Mutating a nanobody against Staphylothermus marinus Trm112

The target is a Trm112 family protein from Staphylothermus marinus: MMRYWGIDYIKCIYCSNYPLKLIVLDYVKESIDTAGLEKPLCRNYCGYLNESIQKNKEYPCNECLSIGIREAVLYCDKCNRWYPVINGILQMLRDNKRKESVEKEFLKKWSDKLPKQIVYEGKPFNLSNI

The starting binder is a nanobody, numbered sequentially along its chain: DVQLVESGGGSVQAGGSLRLSCAASGRTISDLNLAWFRQAPGKEREFVVAIIQEYGTTSYADSVKGRFTISVDNAKDTVYLQMNSLKPEDTAVYYCAAVEAVTRYEEFYEYWGLGTQVTVSS

All structures and binding changes described here come from computation, not from laboratory measurement.

Mutant 1. Benchmarked against the starting design, our first baseline, the E54→P mutant ranks far lower for predicted binding. The binder's E54, in CDR2, hydrogen-bonds through its backbone to target Y27, a strand residue, rests against that tyrosine and forms a salt bridge with target K113. With proline here, the nanobody can no longer be placed reliably on the target. Proline has no charge and no amide hydrogen, and it restricts the backbone, so it probably disturbs the way this loop meets the strand.

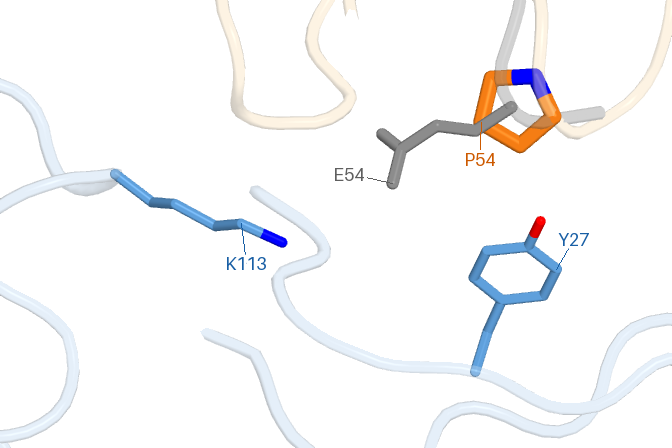
E54→P with target Y27 and K113; in all close-ups the old side chain is gray, the new one orange and the target's residues blue. Only one of the repeated predictions is pictured each time, with dashes for its possible hydrogen bonds; a bond that most other predictions lack is treated as absent in the text.

Mutant 2. For Y55→M together with F108→I, the predicted effect on binding is strongly unfavorable. The binder's Y55, in CDR2, lies against target Y4, Y27, Y48 and I67, with a hydrogen bond to Y4 and a backbone hydrogen bond to K29. Its F108, in CDR3, covers another largely nonpolar patch, made of target K21, I23, Y75, P115, Q117 and I118. No convincing complex emerges for the mutant. Both replacements are hydrophobic, but neither offers the broad, flat face of a ring. That may be the problem, although we cannot divide the blame between them.

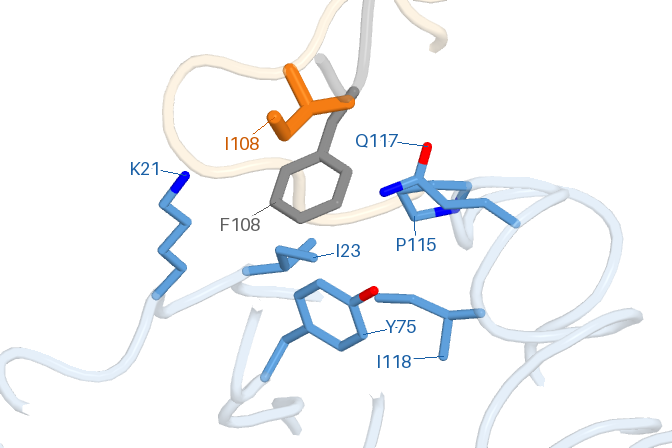
F108→I laid onto the earlier design's pose, with target K21, I23, Y75, P115, Q117 and I118.

Mutant 3. V102→I appears to improve predicted binding greatly. The binder's V102, in CDR3, makes a backbone-to-backbone hydrogen bond with strand residue V24 of the target and also touches it. Isoleucine keeps both interactions and reaches target Y27 as well. It is β-branched like valine, which suits an extended backbone, and its extra carbon plausibly fills space beside the aromatic ring. A hydrogen bond from binder Y105 to target N50 disappears, without cancelling the gain. This mutant becomes the baseline.

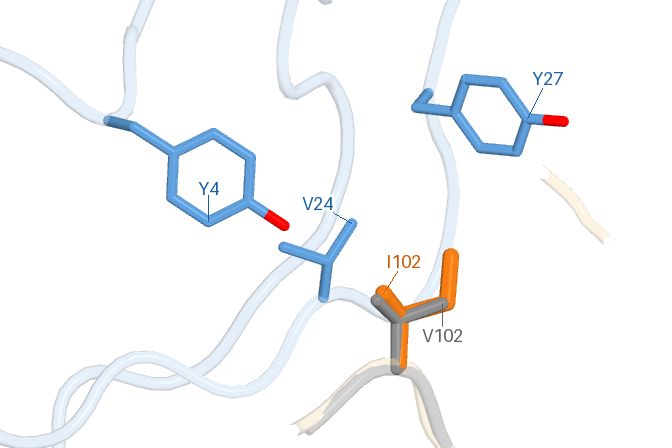
V102→I with target Y4, V24 and Y27.

Mutant 4. With Y55→M and F108→Y, the modelled complex weakens sharply, and its arrangement becomes uncertain. This time binder position 108 keeps its ring and merely gains a hydroxyl, while position 55 again gives up the tyrosine that sits among the target's aromatics and bonds to Y4. Since Y55→M is common to this mutant and mutant 2, it is the natural suspect. Still, a hydroxyl could be unwelcome near target I23, P115 and I118, and the pair does not separate these possibilities.

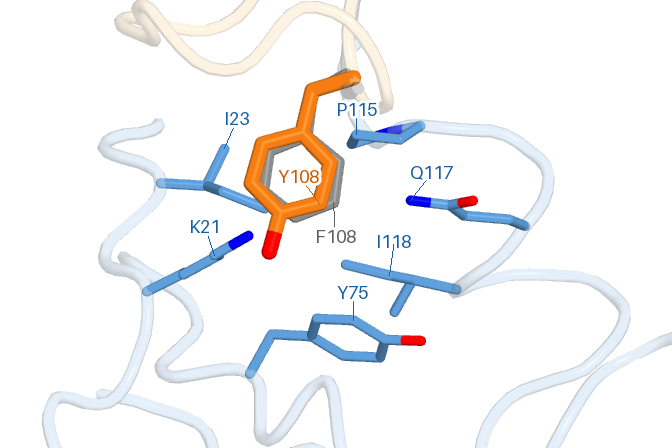
F108→Y laid onto the earlier design's pose, with target K21, I23, Y75, P115, Q117 and I118.

Mutant 5. Introducing R104→T is expected to lower binding substantially. In the baseline, the binder's R104 extends from CDR3 to hydrogen-bond with the backbone of Y48, in a target loop. Arginine is long and flexible, with a tip well suited to backbone carbonyls, whereas threonine holds its hydroxyl close to the main chain. The mutant yields no dependable structure of the complex, so lost reach is only an inference, but this single mutation shows that the position is sensitive.

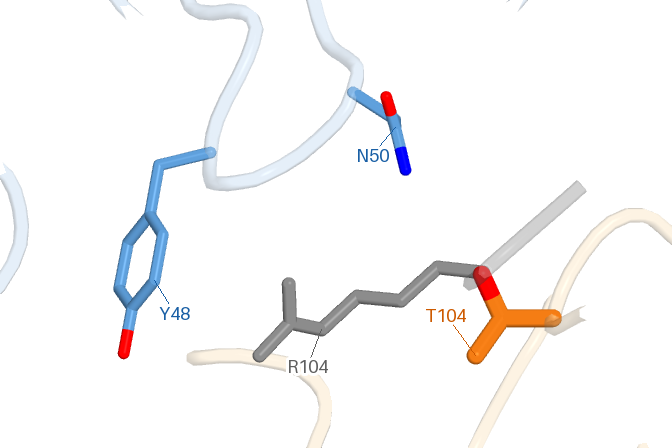
R104→T with target Y48 and N50.

Mutant 6. In comparison to the baseline, the binder carrying T103→W shows a large loss of predicted affinity. Its T103 only grazes target L22, which might suggest room for something larger. Yet with tryptophan the nanobody finds no well-defined position on the target. Residue 103 lies between I102 and R104, both of which hydrogen-bond to the target's backbone, and a bulky indole may crowd the site or push those neighbors out of place. A light contact need not mean an empty pocket.

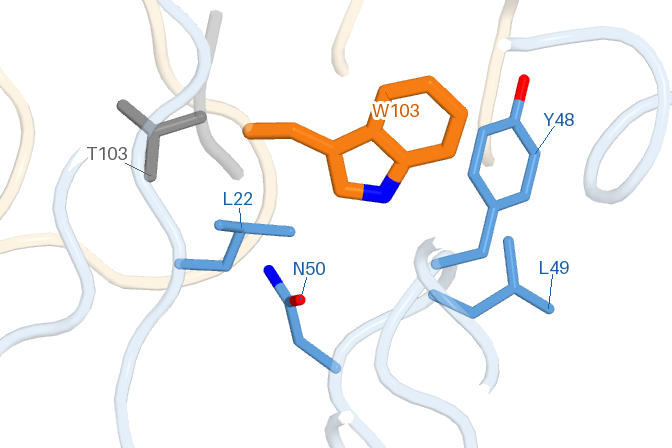
T103→W laid onto the earlier design's pose, with target L22, Y48, L49 and N50.

Mutant 7. Set against the baseline, the mutant with Y55→I and R104→V ranks far lower for predicted binding. The binder loses the ring and hydroxyl that engage target Y4 and its neighbors, along with the long side chain that reaches the backbone of target Y48. Both new side chains are compact and unable to hydrogen-bond, and the docking becomes unreliable. Mutant 5 shows that replacing R104 can be enough for such a result, so we learn little about isoleucine at 55.

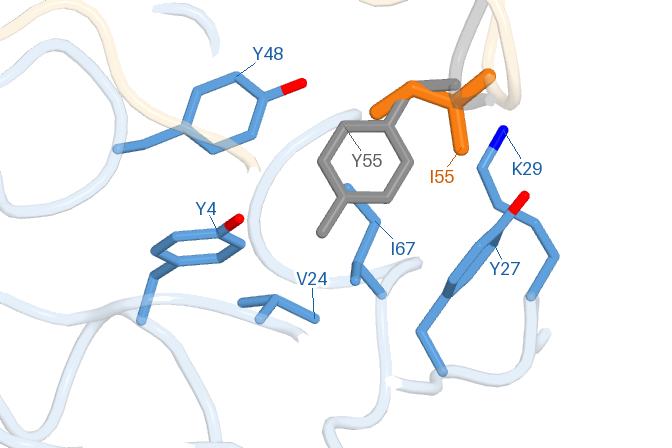
Y55→I laid onto the earlier design's pose, with target Y4, V24, Y27, K29, Y48 and I67.

Mutant 8. For F108→G, the computed effect on binding is strongly unfavorable, and no credible binding mode remains. Glycine removes the whole side chain that covers target I23, Y75, P115 and I118 and the adjoining K21 and Q117. It also makes the binder's CDR3 more flexible. Here position 108 changes alone, so the loss belongs to it, most likely because this patch needs a substantial nonpolar partner.

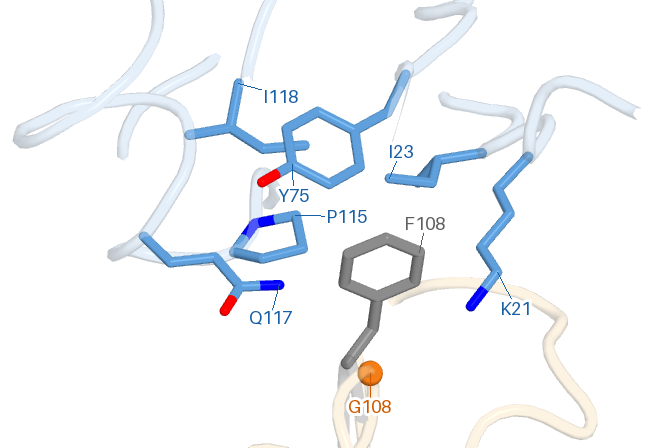
F108→G laid onto the earlier design's pose, with target K21, I23, Y75, P115, Q117 and I118.

Mutant 9. D31→T combined with E110→Q appears to improve predicted binding. Binder position 31, in CDR1, has no consistent contact with the target before or after. In CDR3, E110 hydrogen-bonds to the backbone of target K116, while Q110 bonds to the backbone of target D112 instead. Glutamine keeps the length of glutamate but is neutral and can donate a hydrogen bond, which may suit the surroundings of an aspartate. The visible change is at 110, but both mutations remove a negative charge and neither is tested alone. Both enter the baseline.

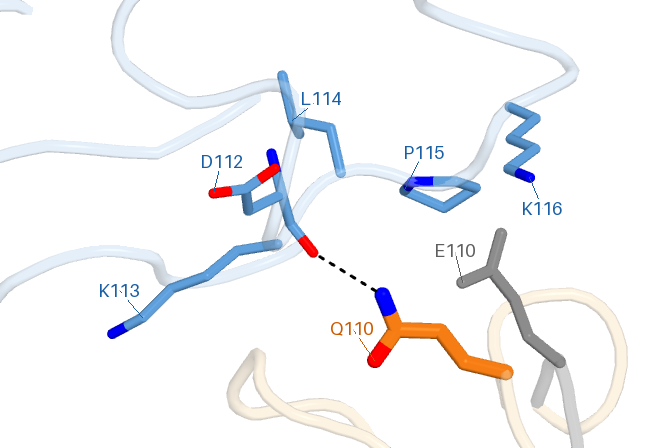
E110→Q with target D112, K113, L114, P115 and K116.

Mutant 10. Owing to I102→V, the modelled complex weakens. This returns the binder to its original residue, now in the presence of T31 and Q110. Valine retains the backbone pairing and the contact with target V24, but no longer reaches target Y27. The same contact thus comes and goes with the same carbon in two backgrounds, good support for the idea that touching Y27 is what isoleucine contributes. I102 stays.

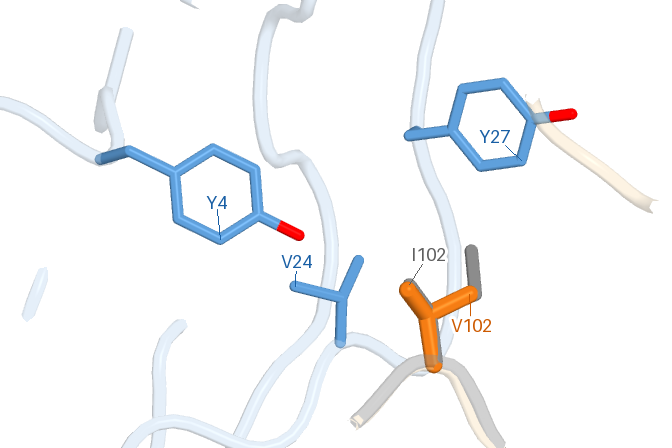
I102→V with target Y4, V24 and Y27.

Mutant 11. Introducing R104→N and Q110→D is predicted to lower binding greatly. The binder's N104 gives up the bond to the backbone of target Y48 and instead touches and hydrogen-bonds to target N50, to which binder Y105 also regains its bond. D110, shorter than glutamine and negatively charged, loses the bond to the backbone of target D112 and finds no lasting partner. Either mutation could be responsible. The new bonds to N50 evidently do not compensate, and the result agrees with the other short replacements at 104.

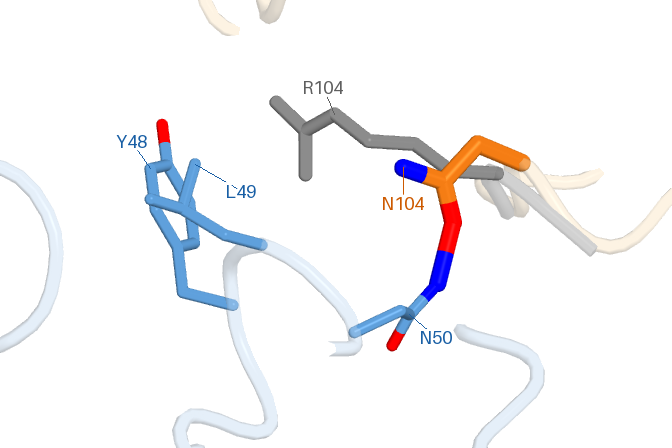
R104→N with target Y48, L49 and N50.

Mutant 12. Compared with the baseline, the binder carrying A101→M shows a large loss of computed affinity. Its A101, in CDR3, touches only target K113, whereas methionine also reaches target I23, L114 and P115. Around it, however, binder E100 loses contact with K113, and binder Y105 trades its hydrogen bond to target Y45 for one to N50. The larger side chain probably makes room for itself by shifting the loop, so a residue can gain contacts while the interface as a whole suffers.

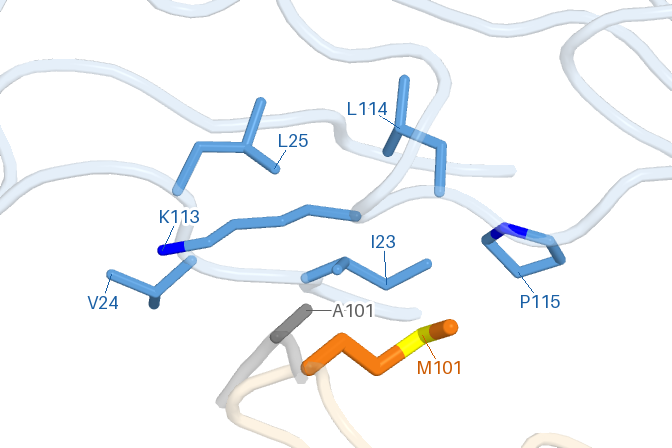
A101→M with target I23, V24, L25, K113, L114 and P115.

Mutant 13. Benchmarked against the baseline, the E100→R mutant ranks higher for predicted binding. The binder's E100, in CDR3, simply rests against K113 in a target helix. Arginine keeps that contact and also lies against target D112, forming a salt bridge with it and a hydrogen bond to its backbone. A nearby lysine might seem to call for an acid, but the aspartate appears to be the more useful partner. Binder A101 and T103 also gain contact with target I23, suggesting a closer fit of the loop. R100 joins the baseline.

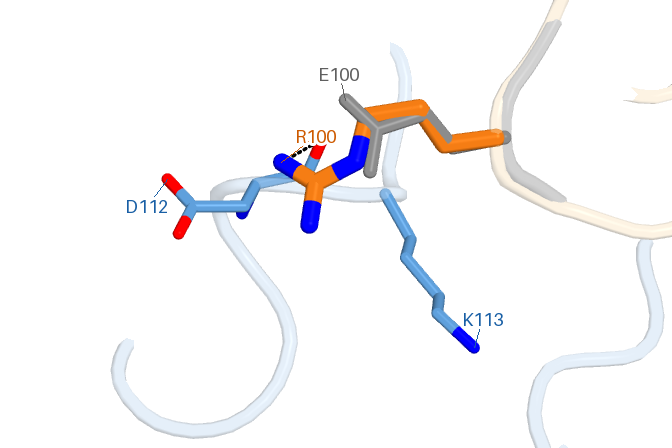
E100→R with target D112 and K113.

Mutant 14. For E54→R, the predicted effect on binding is unfavorable. The arginine forms a salt bridge with target D26 but abandons the backbone hydrogen bond and the contact with target Y27. Elsewhere, binder R100 and R104 lose their bonds to the backbones of target D112 and Y48, and binder D62 loses one to target Q54, while R104 gains contact with target L49. The new ion pair seems to come at the price of reseating the nanobody, and E54 is kept.

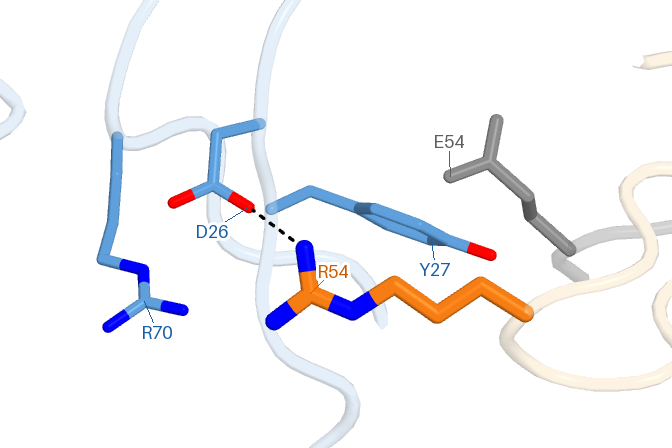
E54→R with target D26, Y27 and R70.

Mutant 15. E54→Y together with T57→R appears to impair predicted binding severely. The binder's Y54 preserves the backbone bond and contact with target Y27. Its T57, also in CDR2, touches and hydrogen-bonds to helix residue E63 of the target; arginine makes a salt bridge there instead and also touches target P60. Meanwhile, binder Y55 loses its backbone bond to target K29, binder D62 its bond to target Q54, and binder A101 its contact with target I23. The larger residues may displace CDR2, but the contacts do not clearly explain so large a drop or single out either mutation.

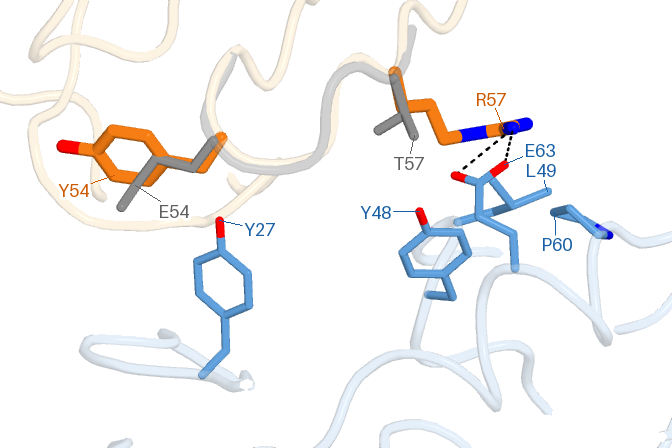
T57→R and E54→Y with target Y27, Y48, L49, P60 and E63.

The best design overall is mutant 13, which carries D31→T, E100→R, V102→I and E110→Q. Its interface is modelled with confidence, and its predicted binding is far better than that of the starting nanobody.

Its sequence is: DVQLVESGGGSVQAGGSLRLSCAASGRTISTLNLAWFRQAPGKEREFVVAIIQEYGTTSYADSVKGRFTISVDNAKDTVYLQMNSLKPEDTAVYYCAAVRAITRYEEFYQYWGLGTQVTVSS

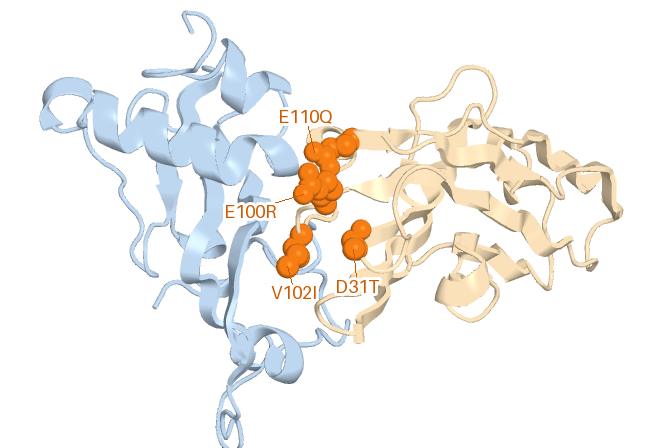
The whole final complex, with the target pale blue, the binder pale orange and the side chains that differ from the start as orange spheres.

On this target, the predictions favor a binder whose CDR3 pairs with the backbone of target V24, using isoleucine at 102 to reach target Y27. They favor arginine at 100 for target D112, arginine at 104 for the backbone of target Y48, and phenylalanine at 108 over the patch around target I23, Y75, P115 and I118. Binder positions 101 and 103 seem best left small. Glutamine at 110 and threonine at 31 are favored as a pair. The binder's Y105 and E107 also meet target K21, but are untested.

In CDR2, the predictions favor keeping E54 against target Y27, Y55 among the target's aromatics and T57 beside target E63, though 55 and 57 are never changed alone. They argue against proline or arginine at 54, short side chains at 104, glycine at 108 and bulk at 101 or 103. More broadly, an added salt bridge or nonpolar contact tends to help the modelled complex when the existing backbone hydrogen bonds and the seating of the loops survive it.